# Nanobody contacts with a WG repeat-containing protein

The starting design was a nanobody (VHH) that sat with all three CDRs against a loop-rich surface of its target, a WG repeat-containing protein from Bacteroidota. All structures and binding effects described here were computed, and none is an experimental measurement.

Target sequence: MRVDFKDYIIELCNDSGYALDSTDNSVNYQFQYFDGLELEDRVIPTSKHSISVSKNGTEISSAIIAEIGGATTIHDNSFLIKNDSIFICYCNRVYSLSFPFLLKNWSKELDWATCFEVYAFEDDLIVHGETQITRVDEKGNIKWQFDGRDIFVAPDGHSTFSIANQEIIVSDWEGYYYRLNGEGKLIEEWKDKQ

Starting design: DVQLVESGGGLVQAGGSLRLSCAASGFTFSNYIMYWGRQAPGKGREWVSGIPPIGGSAAYASSVKGRFTISRDNAKNTLYLQMNNLKPEDTALYYCVKFDFYYDSSSGSIIAIEYWGQGTQVTVSS

Modelled complex:
């Protein structure tokens, strides 16, 4: 996936063939991050996603992130560039890296299973996870988390997450809908007709 | 081809215990979060518990927390659910579950593919 941002080109790729801490890789990254892994346990990561940032055809920085958990796909909402940082969903974690140099600011488990999407919300972030909706500030401080009755995806593939008018509407696998305010308070709950 | 085969269900008195097993094949079991779900008569599917691939805390629905324990043996490709202090409301068909997730750019939605077995019946008498 290629993203144009100001004068930068950002490339996000799945590099499933990359071996952590190996000198025999065909591609080398400036940084390797794997905060949720224990390499000594010979754990096989679920995801290995690279990010590179270039300007005028010259690479500024690159990183590979490896994690375990539910596999996050690379898509338009799996990352967010905000202020001087890029926030990236990787399995059950979100990484904050400095932009454009990709130095790690923090990483946190923001869902028990999988972080699917990250959105700007006022001065903060909202993370759509498999089991949780999280509001977190840019420093990684969790303001609140909300749990439903089931996972926040639908069996028919309809959209289960939206932000409008400073409110969050999310639905779960059982067809329950939740309307949340910006403070994570449940304003309304209903069940979809089957 | 993904296969999930549940066993260990049965009839038990309230306050009793059962241990469910799920034999998995057709995928790399150790790479996946595994779940237990249940379906009571006349109700939709309910999430019960989930366990990460390796290392990390299991998760439980509030209705079973403290009574049920999920575990896995990655060398045997087997998922377990230890159910203690069973109640009549625990009566259901129990399934082990795995998901594949992907993003559909045309709809802007996260798509889930659910794989589950035939289930094993648990009946708790009062």
């Amino acid at each position: 996936m290629r993203v144009d941002f100001k004068d930068y080109i950002i490339e996000l790729c799945n590099d499933s063939g990359y071996a952590l801490d190996s000198t025999d890789n065909s591609v080398n990254y400036q940084f390797q991050y794997f905060d949720g892994l224990e390499l000594e346990d010979r754990v096989i990561p679920t995801s290995k996603h690279s990010i590179s940032v270039s300007k005028n055809g010259t690479e500024i920085s690159s990183a590979i992130i490896a994690e375990i958990g539910g596999a996050t796909t690379i898509h338009d909402n799996s990352f967010l560039i905000k202020n001087d940082s890029i926030f990236i969903c990787y399995c059950n974690r979100v990484y904050s890296l400095s932009f454009p140099f990709l130095l790690k600011n923090w990483s946190k488990e923001l869902d028990w299973a999988t972080c699917f999407e990250v959105y700007a919300f006022e001065d903060d972030l909202i993370v759509h996870g498999e089991t949780q909706i999280t509001r977190v500030d840019e420093k990684g401080n969790i303001k609140w988390q909300f749990d439903g009755r089931d996972i926040f995806v639908a069996p028919d593939g309809h959209s289960t997450f939206s932000i409008a008018n400073q409110e969050i509407i999310v639905s779960d696998w059982e067809g329950y809908y939740y309307r949340l305010n910006g403070e994570g308070k449940l304003i309304e709950e209903w069940k979809d007709k089957q | 081809d993904v296969q999930l085969v549940e066993s260990g269900g049965g009839l038990v008195q309230a306050g009793g215990s059962l241990r469910l097993s799920c034999a998995a094949s057709g995928f790399t079991f150790s790479n996946y979060i595994m779940y237990w779900g249940r379906q009571a008569p006349g109700k939709g599917r309910e999430w019960v518990s989930g366990i990460p691939p390796i290392g990390g805390s299991a998760a439980y629905a509030s209705s079973v927390k403290g009574r049920f324990t999920i575990s896995r043996d990655n060398a045997k490709n087997t998922l377990y659910l230890q159910m203690n202090n069973l109640k009549p409301e625990d009566t259901a068909l129990y399934y082990c579950v795995k998901f594949d997730f992907y993003y559909d750019s045309s709809s802007g939605s996260i798509i889930a593919i659910e794989y589950w077995g035939q289930g094993t019946q648990v009946t708790v008498s009062s």

Residues are numbered sequentially along each chain, without an antibody numbering scheme. In CDR1 and CDR2, binder I33, Y35, P52 and A59 gathered around target W112, and Y35 hydrogen-bonded to target E130. CDR3 covered a hydrophobic patch formed by target F116, I151, V153 and W173, while framework R45 made a salt bridge with target D150. Each mutant was built from and compared with the best design so far, called the reference.

## The CDR3 loop

S109P was predicted to impair binding severely. Binder S109 had hydrogen-bonded to the backbone of target G157 and S159, whereas the mutant could not be placed reliably on the target. Proline lacks the hydroxyl and restricts the backbone, either of which may have unsettled the loop. Serine was retained.

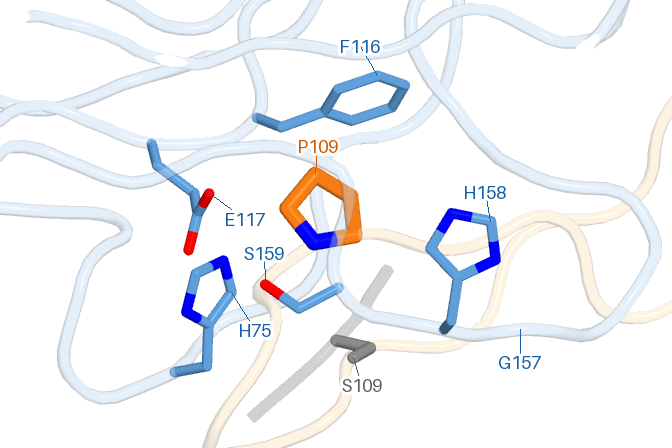
S109P is overlaid on the reference pose near target G157, H158 and S159, with the old side chain gray, the new one orange and target residues blue. In every panel, a dashed line is a polar contact in that particular model; the discussion ignores those that don't recur across predictions.

F101Q was also expected to be a far weaker binder and was dropped. The phenylalanine had rested against target F116, E130, I151 and V153, and with glutamine the binding mode became uncertain. A polar amide was probably a poor substitute for an aromatic ring in this largely nonpolar pocket.

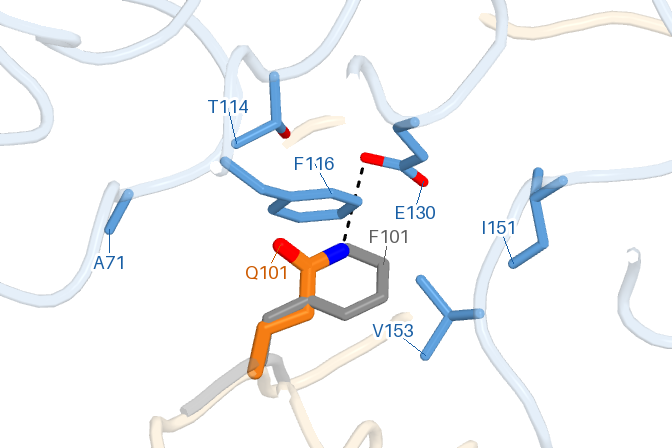
F101Q is shown with target F116, E130, I151 and V153.

Y103M was predicted to weaken binding, so tyrosine stayed. Binder Y103 had lain against target H75, and methionine kept that contact while also reaching target E117. The contacts alone did not explain the loss, although a rigid ring may suit the histidine better than a flexible chain.

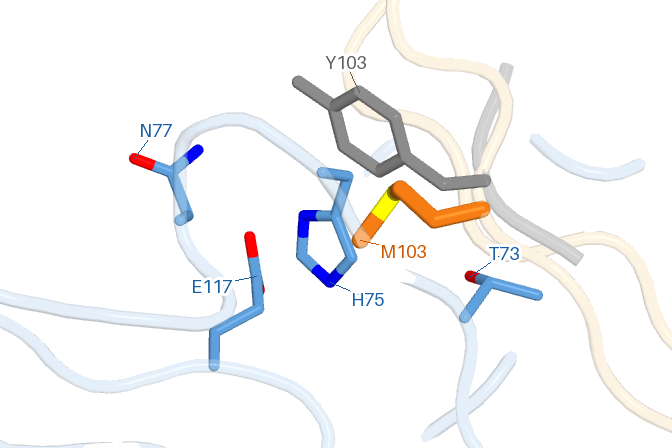
Y103M is shown beside target T73, H75, N77 and E117.

## CDR2 and the pocket at target F116

P53A left predicted binding about the same and was not adopted. Binder P53 had touched target I68, while alanine made no lasting contact, suggesting that this piece of packing contributed little.

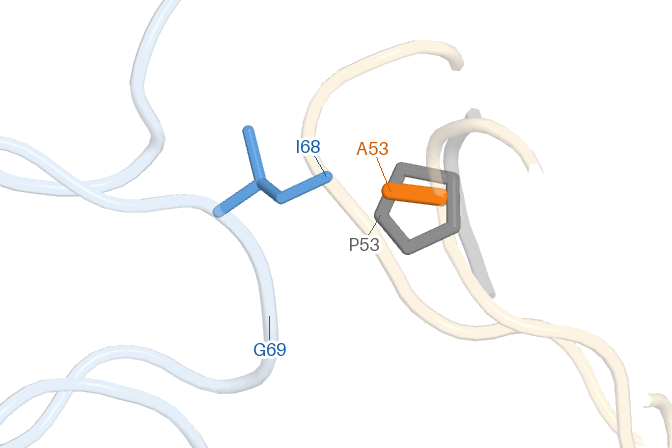
P53A is shown next to target I68 and G69.

With P52I, binding was again expected to be essentially unchanged. Isoleucine leaned on target W112 as proline had. Binder I33 gained contact with target G70, and binder P53 lost contact with target I68. One nonpolar side chain apparently served as well as the other, and the reference stood.

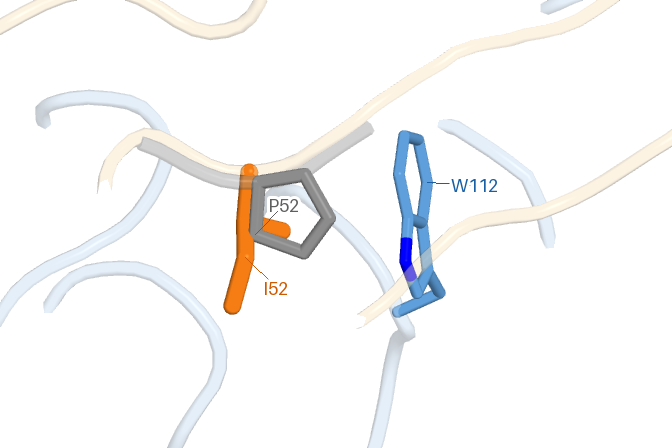
P52I is shown against target W112.

F101V was predicted to impair binding and was set aside. Valine still met target F116 but no longer reached E130, I151 or V153, consistent with an underfilled pocket. Binder I110 picked up target E117, but binder R45 lost its packing against target W173, and binder S109 its hydrogen bond to target S159.

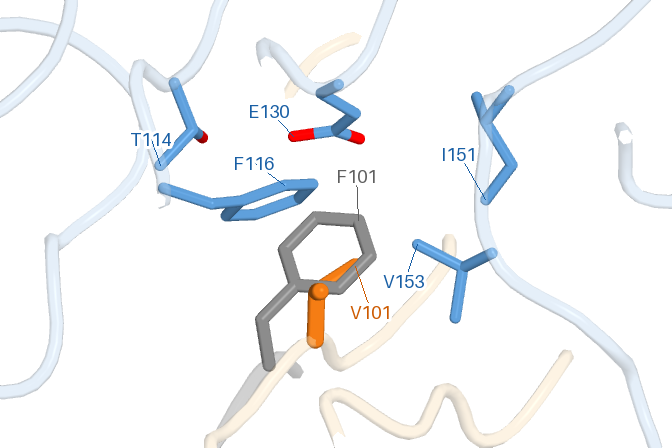
F101V is shown among target F116, E130, I151 and V153.

P52R was predicted to strengthen binding and became the reference. Arginine preserved the packing against target W112, hydrogen-bonded to that residue's backbone and formed a salt bridge with target E109. Binder S57 now bonded to W112 through its side chain instead of its backbone. Since isoleucine had offered packing without benefit, the gain plausibly came from arginine's long reach and polar tip.

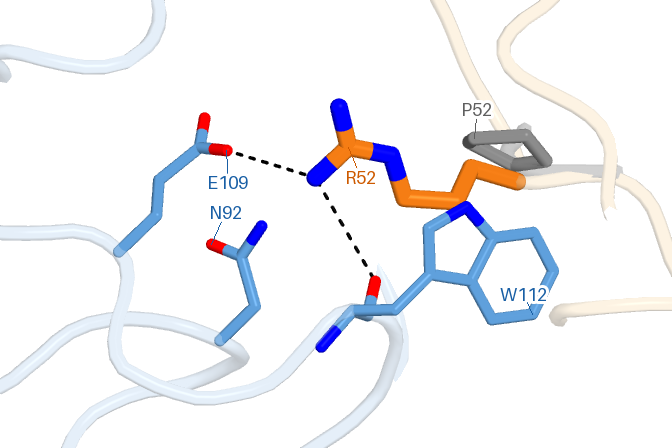
P52R is shown with target N92, E109 and W112.

F101L was expected to be a much weaker binder than this new reference and was discarded. Leucine held on to target F116 and E130 but lost I151 and V153. Together with the glutamine and valine results, this suggested that the pocket needed phenylalanine's broad, flat ring and that hydrophobicity alone was insufficient. The contacts did not show why leucine cost more than valine had.

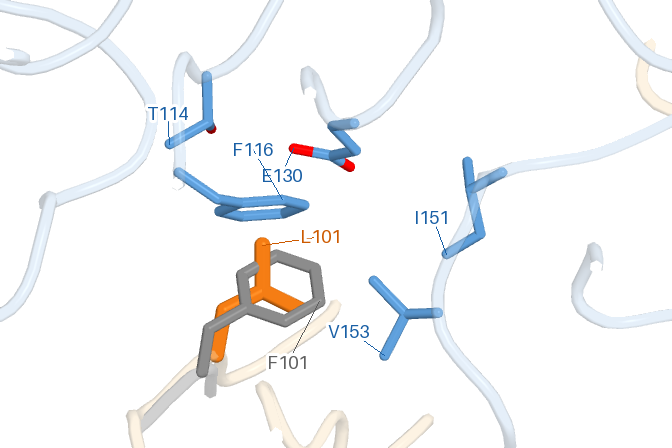
F101L is shown among target F116, E130, I151 and V153.

## Around target D150 and E130

G50H+E114G was predicted to weaken binding greatly, and neither change was kept. In CDR2, G50 had only grazed target W112, and histidine hydrogen-bonded to target D150 instead. In CDR3, glycine gave up the packing of binder E114 against target W173. Binder I33 and S57 also lost interactions with target W112, as did binder I54 with target I68. Histidine's bulk may have displaced its neighbors, but its effect could not be separated from that of E114G.

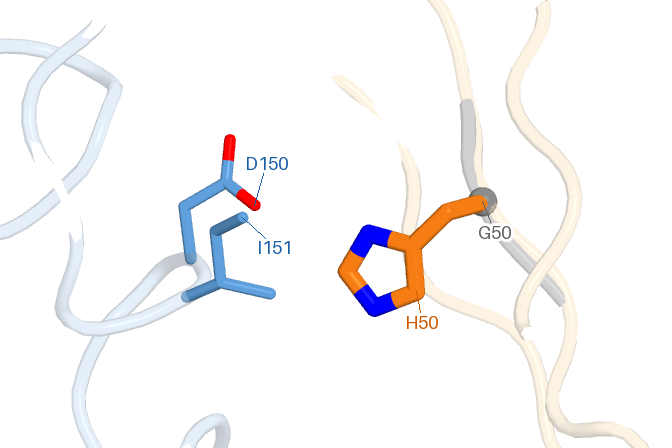
G50H is shown near target D150 and I151, with the earlier binder overlaid on the mutant's pose.

Y35E+Y102F made no appreciable difference to predicted binding and was not carried forward. At binder position 35, the hydrogen bond to target E130 gave way to a close approach of like charges. Binder position 102 merely brushed target T73 with either ring. Neighboring carboxylates are normally unfavorable, so the contacts left this neutral outcome unexplained.

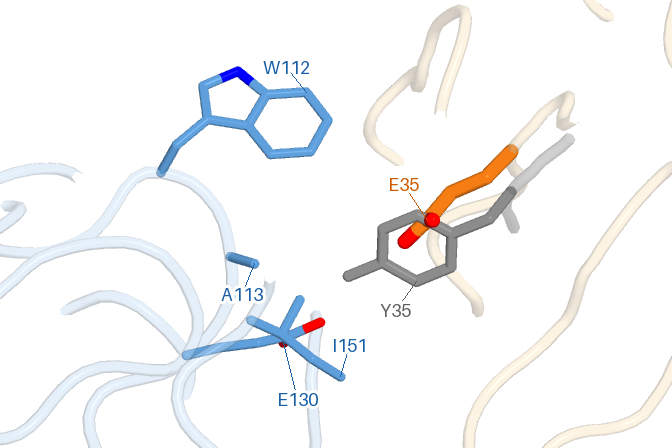
Y35E is shown beside target W112, A113, E130 and I151.

## CDR1 and the length of CDR3

N31S was predicted to improve binding and joined P52R in the reference. In CDR1, N31 had rested on target T46. Serine instead hydrogen-bonded to the backbone of target I44, packed against I68 and made a backbone-to-backbone hydrogen bond with G69. Binder T28, Y32 and W47 gained packing against target I44, T46 and D150, respectively, although binder R52 lost its salt bridge. The shorter side chain probably let CDR1 settle closer to the target's backbone.

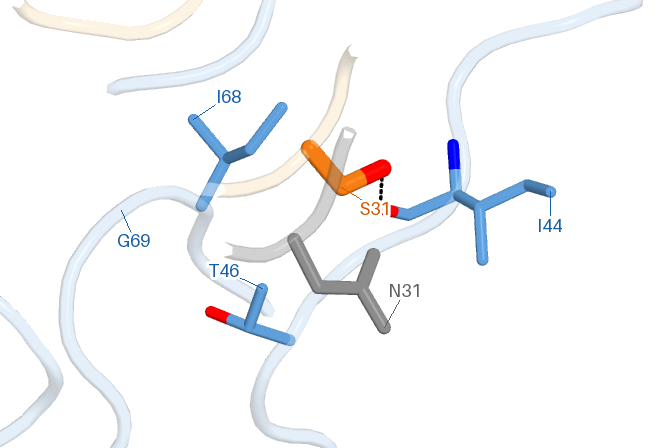
N31S is shown with target I44, T46, I68 and G69.

F99M+Y103S was expected to be a weaker binder, leaving the reference in place. Binder F99 had spanned target I151 and W173, whereas methionine reached only I151. Serine at position 103 stayed against target H75 and bonded through its backbone to target T73. Binder R52 regained its salt bridge, and binder W47 lost target D150. Reduced aromatic surface was a likely cause, in line with Y103M, but neither change was tested alone.

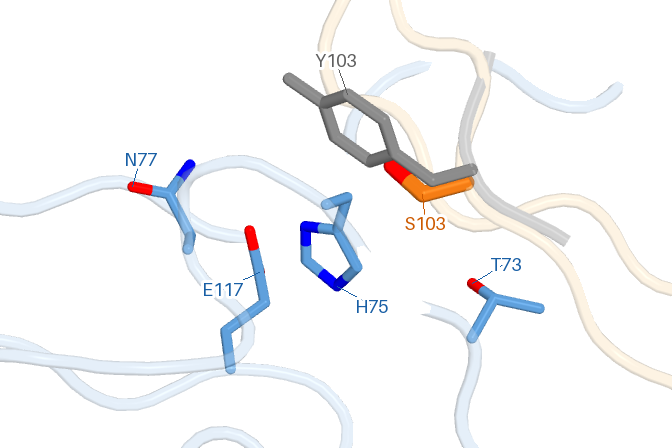
Y103S is shown beside target T73, H75, N77 and E117.

For I33N+S107G, the prediction was stronger binding, and both changes entered the reference. Binder I33 had packed against target G69, W112 and A113. Asparagine kept the G69 contact and hydrogen-bonded to the backbone of A113. In CDR3, S107 had lacked a stable partner, while the glycine backbone bonded to target N77.

Elsewhere, binder Y35 gained packing against target W112, binder Y103 bonded to the backbone of target A71, and binder F101 exchanged target V153 for G70. Binder W47 lost target D150, and binder S109 lost its bond to target S159. A well-placed amide and a more pliable loop may both have helped, but their contributions were not isolated.

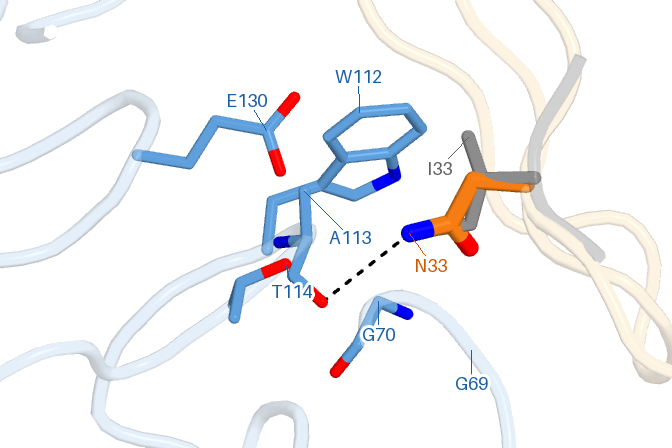
I33N is shown among target G69, G70, W112 and A113.

S106D was expected to bind about as well as the reference and was not taken up. The backbone of binder S106 had hydrogen-bonded to target N77, and aspartate made no persistent contact. That bond appeared dispensable, perhaps because binder G107 also engaged N77.

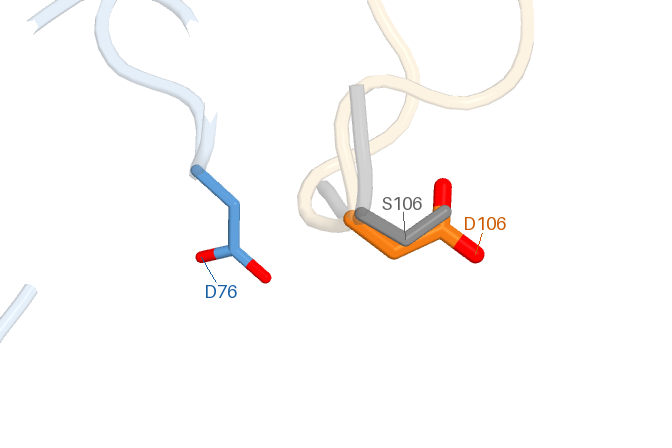
S106D is shown near target D76.

A112L was predicted to impair binding sharply, so alanine remained. Binder A112 had fitted against target V153 and W173, but leucine touched only W173, and binder F99 lost its own contact with that tryptophan. Binder F101 shifted from target G70 back to V153, and binder Y103 traded its bond to target A71 for one to T73. The larger side chain probably crowded a tight space and disturbed the rest of CDR3.

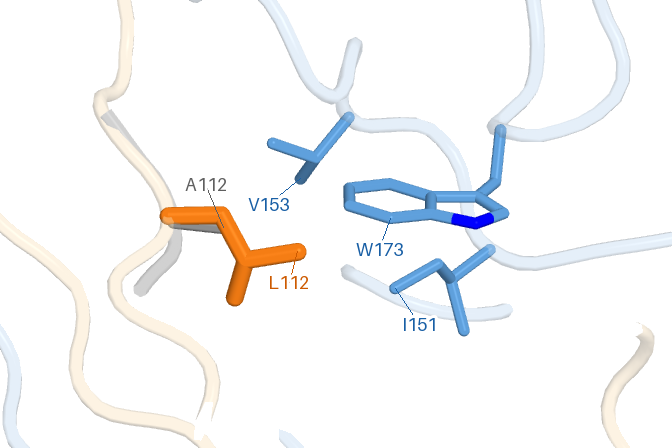
A112L is shown against target I151, V153 and W173.

## The whole interface

The best design overall carried N31S+I33N+P52R+S107G. It was expected to be a far stronger binder than the starting design, and its interface was modelled with confidence.

Final design: DVQLVESGGGLVQAGGSLRLSCAASGFTFSSYNMYWGRQAPGKGREWVSGIRPIGGSAAYASSVKGRFTISRDNAKNTLYLQMNNLKPEDTALYYCVKFDFYYDSSGGSIIAIEYWGQGTQVTVSS

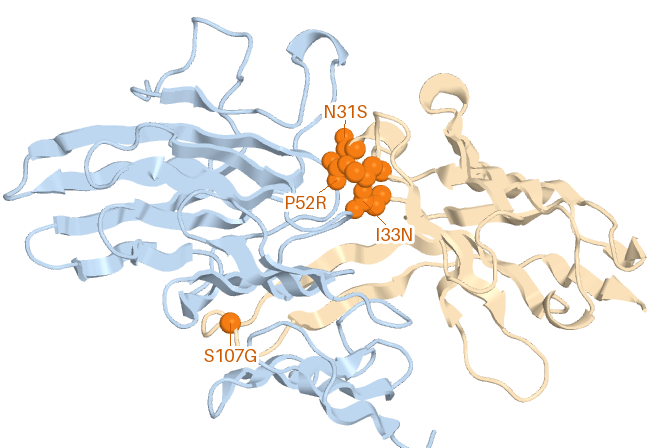
The final complex is shown with the target pale blue, the binder pale orange and the side chains that differ from the start as orange spheres.

The predictions favored an aromatic core in CDR3, with binder F101 against target F116 and E130, binder Y103 against target H75 and, less directly tested, binder F99 across target I151 and W173. Beside it, they preferred a small alanine at binder position 112 and a serine at 109 bonded to the target's backbone. Around this core, they favored further hydrogen bonds to that backbone, from serine at binder position 31 and from arginine at 52, which also lay against target W112. Asparagine at binder position 33 and glycine at 107 were favored as a pair.

The predictions argued against replacing the CDR3 aromatics at 101 and 103 with aliphatic or polar side chains, placing proline at 109, enlarging 112 to leucine, or combining histidine at 50 with glycine at 114.